# A nanobody interface with a Sphingomonas GAF domain-containing protein

The target was a GAF domain-containing protein from Sphingomonas.

Target sequence: MSFATGLRKALDLRRADVVAELRRGDSLEDILNRHLLTVEEMSDSEILTSVLILSPDGKRLTHGAAPSLPKSYREAIDGSEIGPATGSCGTAAYLGRPVYVTDIATDPLWAAYRDLALPHGLRACWSTPIRRNEGGVMGTFAIYHRNRTGPTRDELNSIEIITDNVAEAITYARKT

Starting nanobody, numbered sequentially along the chain: EVQLVESGGGLVQAGGSLRLSCVASGITSGMDFAAWYRQPPGNERDWVATILEDFLIYADSVKGRFTVSRDNAKNTLYLQMNSLEPEDTATYYCWDNEDVIWGQGTLVTVSS

Backbone model:
């Protein structure tokens, strides 16, 4: 998987649009779905992305945005508790560090969750914490793949750019 | 440049033991989220064990026989393999989550 040249430029345009979208009453979910669709379009392979939001008590991840995930899967993961072996997103939020699962079928972090994902053809999931400026976790940004795969160094750099952009949108929406 | 180098493989009789090492070099935050995999001859790579900070997870086929540990001062991950069986014959690889990188592998052959 690779992202097209100009990912940063595309996300800069999205950042510029967030103010107008909030002023006209668009929800954070709608705004984040547009960010995620932009990311998916810039990929040279089919990826499915999500943002999950950490609950105020710090214990659960709830739906933020997931424009391409199957509805039944998206609903099944909404509200899941975080912990040390709770899929890619729950584990990433729990540890405060990225989790790169390259094969959902065999990775131990997915033992309790793979039966939710595999019927939809989801085979890999990379999840990165979305952070506040102070460093606390606000949620997770995840990329799902239909094939077994890990990120390249260039993809890791792109994920950082995407995650920072999503963090800015969430932070801005909460201030207004 | 981050590299992972496995060592300690070799030929061993069934029932024997080996200790594998995986040394990380370059810029890394340590071997605190890493794993061992193995690829038997003619087969796909299978997961063996994971260390996730203080949390250790093992494949059912190796529980009670294999132990993973680390030495952060040496940036080294270990796999202690006891009660080896011919079915444990494989090339063993280490993998690090932080840098998303594989070692080149070390061959373990268990003869009957």

All structures and judgments of binding described here came from computation, not from laboratory measurement.

## CDR3 and the acidic residues around target R97

The first variant, W95F/N97I, scored far below the template, meaning the best design so far, which was then the starting nanobody. In the template's CDR3, N97 hydrogen-bonded to the backbone of target P98 and Y100, while W95 only grazed target Y100. The variant could not be placed reliably on the target. An isoleucine side chain cannot form hydrogen bonds, a plausible cause, although the two mutations were not separated.

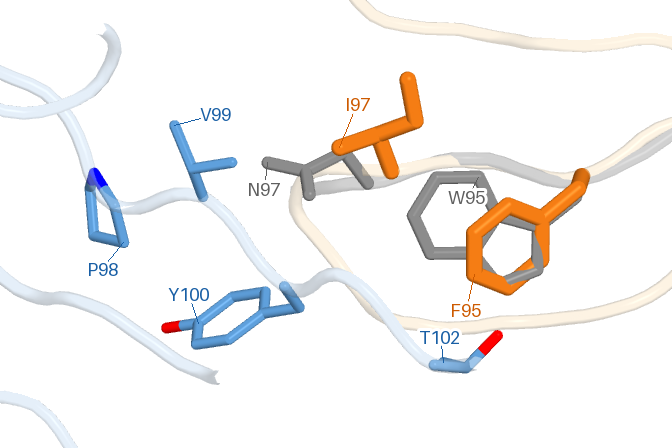
W95F/N97I laid onto the template's pose near target P98, V99, Y100 and T102, with old side chains gray, new ones orange and target residues blue. Each close-up shows one of several predicted models, with close polar atoms joined by dashes; the text counts only contacts that most of the models share.

D32F, in CDR1, brought a large predicted loss. The aspartate had formed a salt bridge with target R97, which the phenylalanine scarcely touched. Binder N97 also lost its hydrogen bond to the backbone of target P98, suggesting that the disturbance reached CDR3.

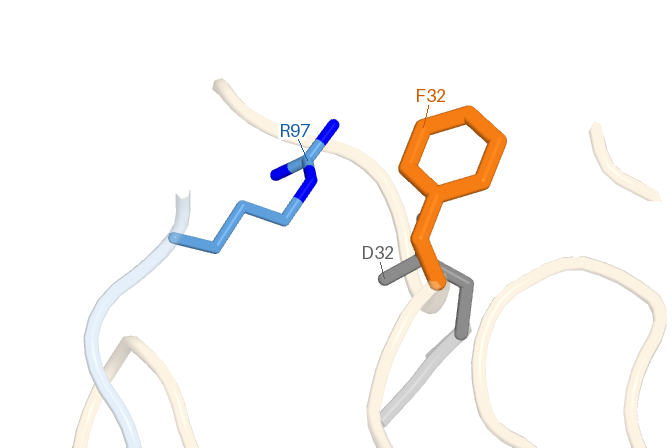
D32F beside target R97.

D32N/F55K was predicted to be severely damaging. The amide removed the charge that had paired binder D32 with target R97, and the lysine replaced a CDR2 ring that had no stable target contact. No dependable complex emerged, so the share of each mutation remained unclear.

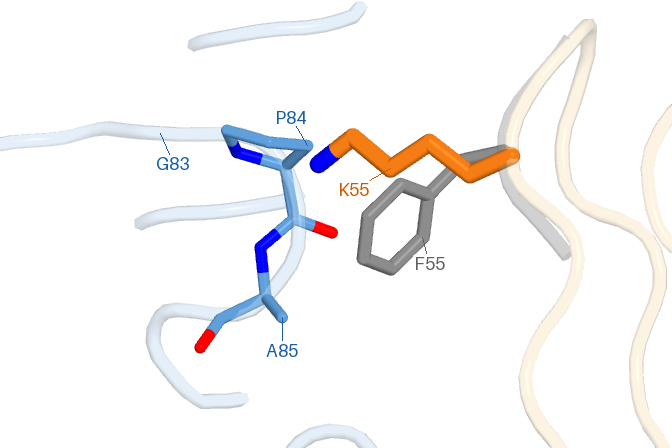
F55K laid onto the template's pose near target G83, P84 and A85.

E98Y scored far below the template. This CDR3 glutamate had also formed a salt bridge with target R97, and with tyrosine in its place the binding arrangement became uncertain. A bulky, neutral ring was probably a poor substitute for a carboxylate next to the arginine.

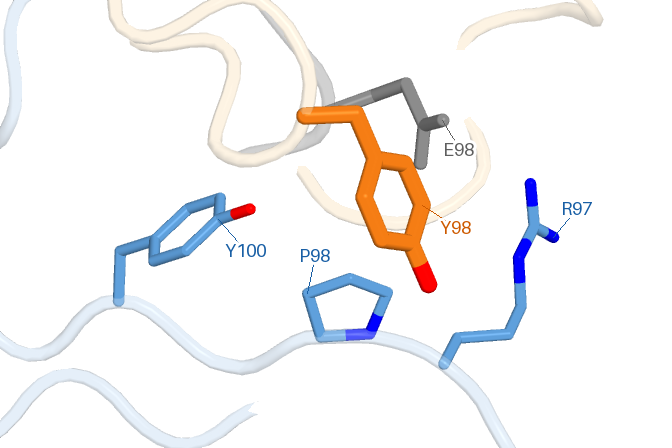
E98Y with target R97, P98 and Y100.

## CDR2 and CDR3 along target L95 to Y100

The CDR2 variant E53D/I57M gave a predicted loss. M57 packed against target P108 and L109, which the isoleucine had only brushed. The shorter acid at binder position 53 kept the salt bridge to target R97 but no longer rested on target L95, and binder E98 lost its own bridge to that arginine. These losses may have outweighed the added packing.

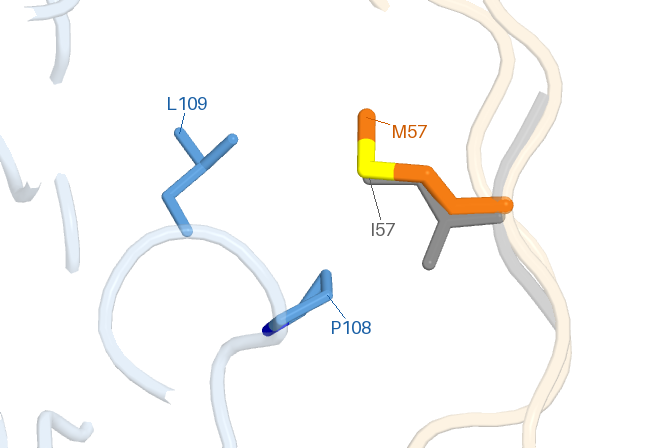
I57M with target P108 and L109.

A large predicted loss followed L52Q/V100L. Binder L52 had lain against target P84 and L95, and binder V100 against target Y100 and P151. Glutamine brought a polar group to the first nonpolar patch, and leucine added bulk at the second. Either could have been responsible, and the variant yielded no trustworthy pose to distinguish them.

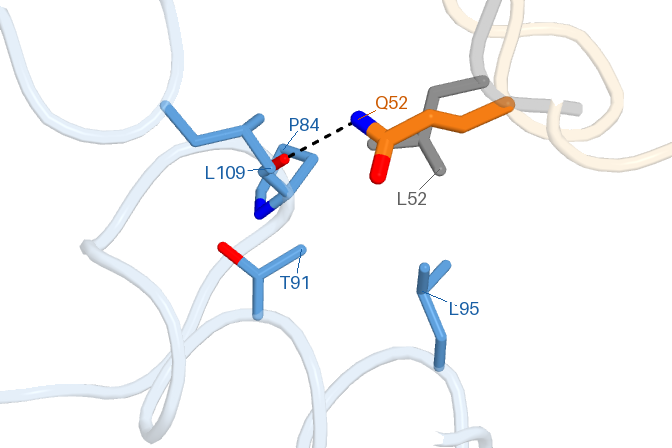
L52Q among target P84, T91, L95 and L109.

N97S was predicted to be highly damaging. The binder's asparagine had bonded to the backbone of target P98 and Y100, whereas the serine variant had no well-defined placement. Serine can also form hydrogen bonds, so polarity alone seemed insufficient. The site probably needed the reach of the amide and its paired donor and acceptor.

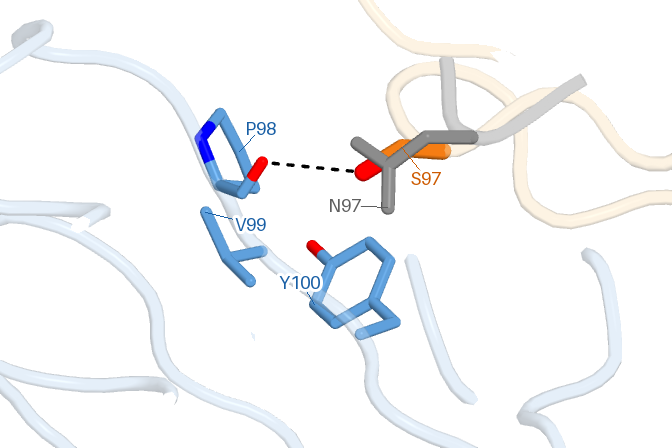
N97S alongside target P98, V99 and Y100.

W95D, at the base of CDR3, scored far below the template. The tryptophan's light touch on target Y100 did not explain so large an effect, and the variant gave no reliable complex. The ring may have supported the nanobody's own loop in a way that a small, charged residue could not.

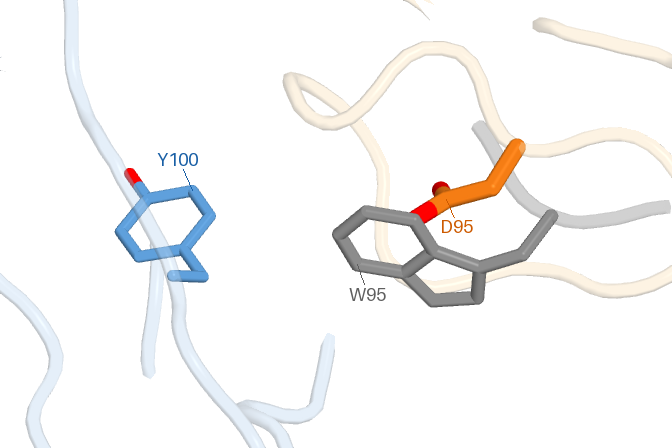
W95D near target Y100.

## CDR1 position 32

D32N on its own produced a large predicted loss. Asparagine has nearly the shape of aspartate but no charge, and the salt bridge with target R97 dwindled to a faint contact. This mutation was thus damaging even without the F55K that had accompanied it earlier.

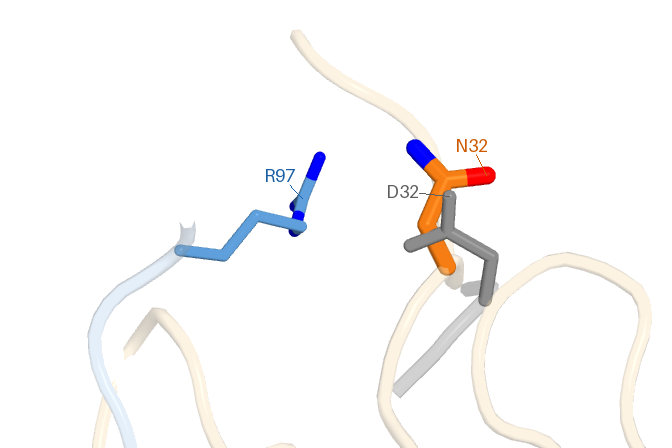
D32N next to target R97.

D32E was predicted to be strongly damaging. Glutamate preserved the charge, yet it lay against target R97 without forming the aspartate's salt bridge. Together with the phenylalanine and asparagine variants, this suggested that in this template the position needed both a negative charge and a short side chain.

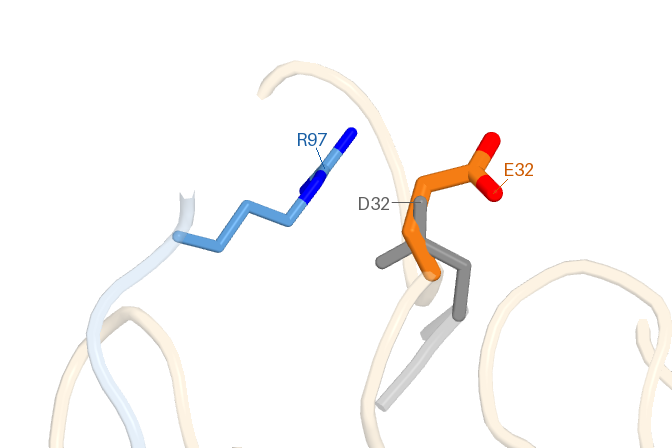
D32E with target R97.

## CDR2 and the target loops at P84 and P108

T50L was predicted to be tolerated, scoring about level with the template. Threonine had only skimmed target P108, whereas leucine packed against both P108 and L109, and binder L52 gained a contact with target T91. The extra packing brought no clear predicted benefit, and the mutation was not carried forward.

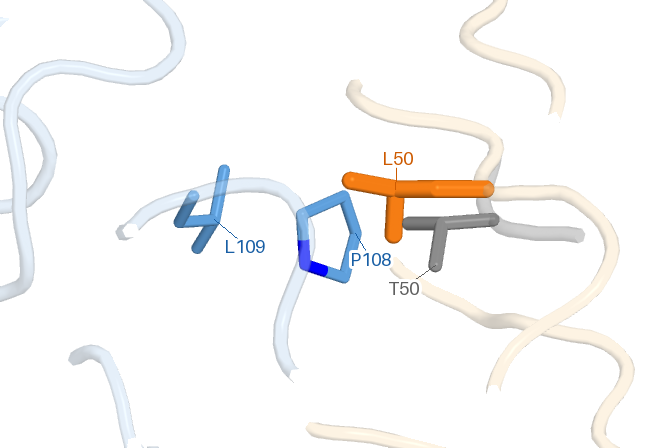
T50L beside target P108 and L109.

I57F gave a predicted gain and became the new template. Where isoleucine had just reached target P108 and L109, the phenyl ring packed against both and extended to target A85. Binder L52 also came to rest on target L109. A broad, nonpolar ring plausibly suited this surface of proline, leucine and alanine. Notably, the gain came although binder D32 lost its salt bridge to target R97, so that bridge may not fully explain the earlier sensitivity of position 32.

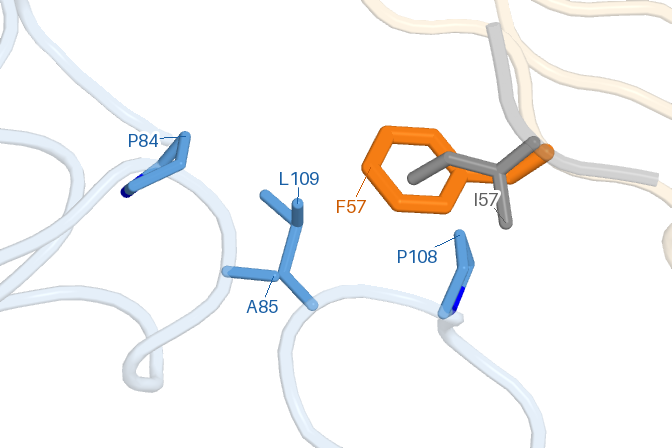
I57F with target P84, A85, P108 and L109.

F55R/E98D scored above the I57F template, and both mutations were carried forward. In that template binder F55 lay against target P84, a contact that arginine retained, and the shorter acid at binder position 98 kept the salt bridge to target R97. The new contacts appeared elsewhere: framework R45 made a backbone hydrogen bond with target R148, and binder V100 packed against target R153. The nanobody may have settled a little differently, but neither mutation could be credited alone.

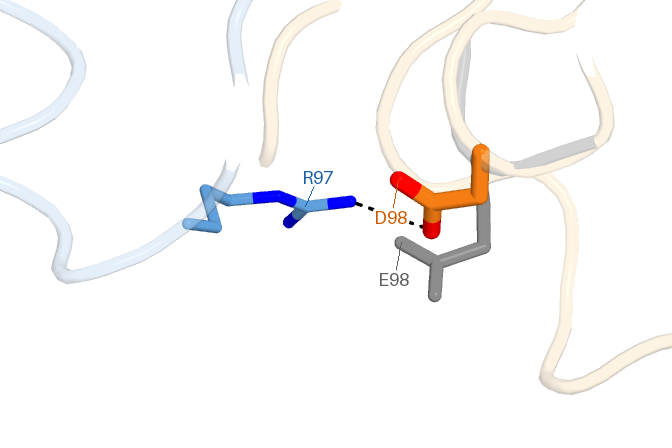
E98D beside target R97.

T50I/F57Y brought a large predicted loss against the updated template. Binder I50 packed against target P108, which threonine had only grazed, while Y57 kept target P108 and L109 but lost A85. Framework D46 also came close to the like-charged target D103. A hydroxyl on a nonpolar patch, crowding by isoleucine or repulsion between the acids could each have contributed.

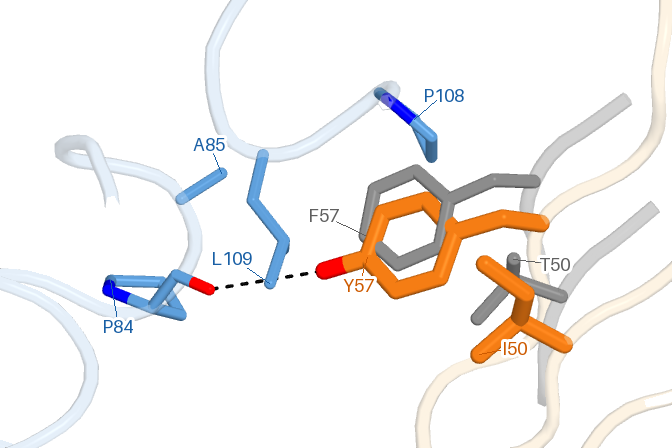
T50I/F57Y near target P84, A85, P108 and L109.

## The target strand at V99 and Y100 and the helix at R153

F33W/N97G scored far below the template. F33, in CDR1, had rested on target V99, next to the backbone held by binder N97. Tryptophan demanded more room, while glycine removed the amide and may have loosened CDR3. The variant had no credible pose, and the result agreed with the earlier N97 variants without establishing the effect of F33W.

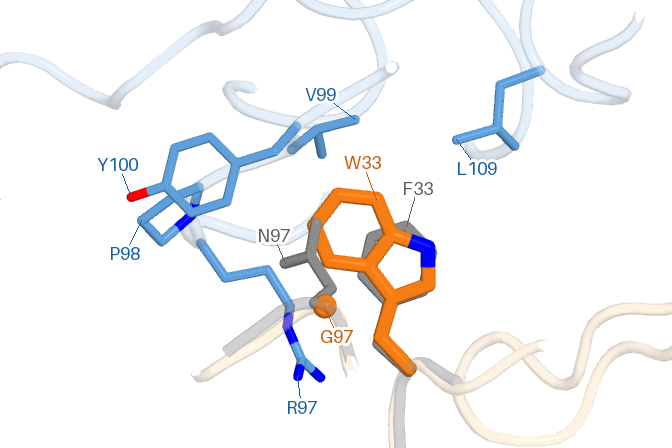
F33W/N97G laid onto the template's pose near target R97, P98, V99, Y100 and L109.

N97E/D99Y was predicted to be severely damaging. In the template, binder D99 formed a salt bridge and a backbone hydrogen bond with target R153. Tyrosine removed that charge, and glutamate at binder position 97 lacked the side-chain donor that asparagine had offered the target backbone. Both changes may have mattered, but the modelled complex was too uncertain to show new contacts.

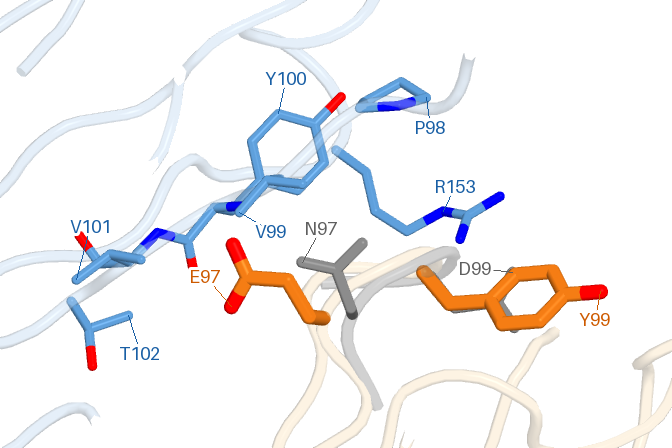
N97E/D99Y laid onto the template's pose near target P98 through T102 and R153.

## What the target favored

The best design was the starting nanobody with F55R/I57F/E98D. It scored far above the start, and its interface was predicted with confidence.

Final sequence: EVQLVESGGGLVQAGGSLRLSCVASGITSGMDFAAWYRQPPGNERDWVATILEDRLFYADSVKGRFTVSRDNAKNTLYLQMNSLEPEDTATYYCWDNDDVIWGQGTLVTVSS

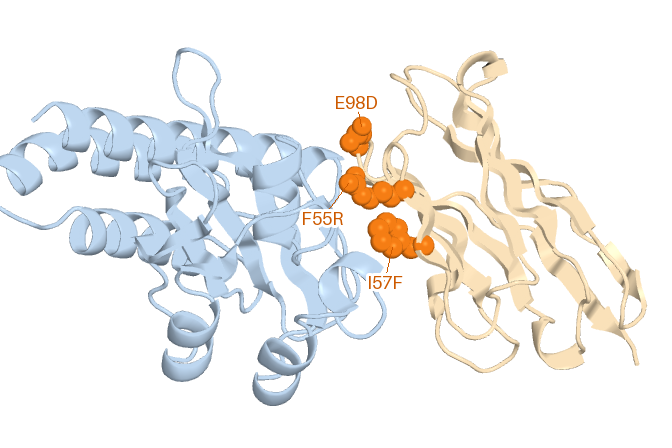
The final complex, with the target pale blue, the binder pale orange and the side chains of F55R, I57F and E98D as orange spheres.

The predictions favored a binder with asparagine at position 97, bonded to the backbone of target P98 and Y100, and with acids facing the target's arginines: E53 and D98 at R97, D99 at R153, and framework E44 at R148. Around these they favored nonpolar packing, best supported for phenylalanine at binder position 57, across target A85, P108 and L109. In the final model, binder F33 also covered target V99, W47 met T106 and P108, L52 met L95 and L109, and V100 lay among Y100, P151, R153 and L156. Binder R55, on target P84, was tested only together with D98, and the framework residues were never mutated.

The predictions argued against replacing binder N97, putting a neutral ring in place of the acid at 98, or changing D32 and W95, which were sensitive in the starting design despite lacking firm contacts in the final one. More tentatively, because the evidence came from paired mutations, they disfavored polar groups at binder positions 52 and 57. Added packing alone, as at binder position 50, did not ensure a predicted gain.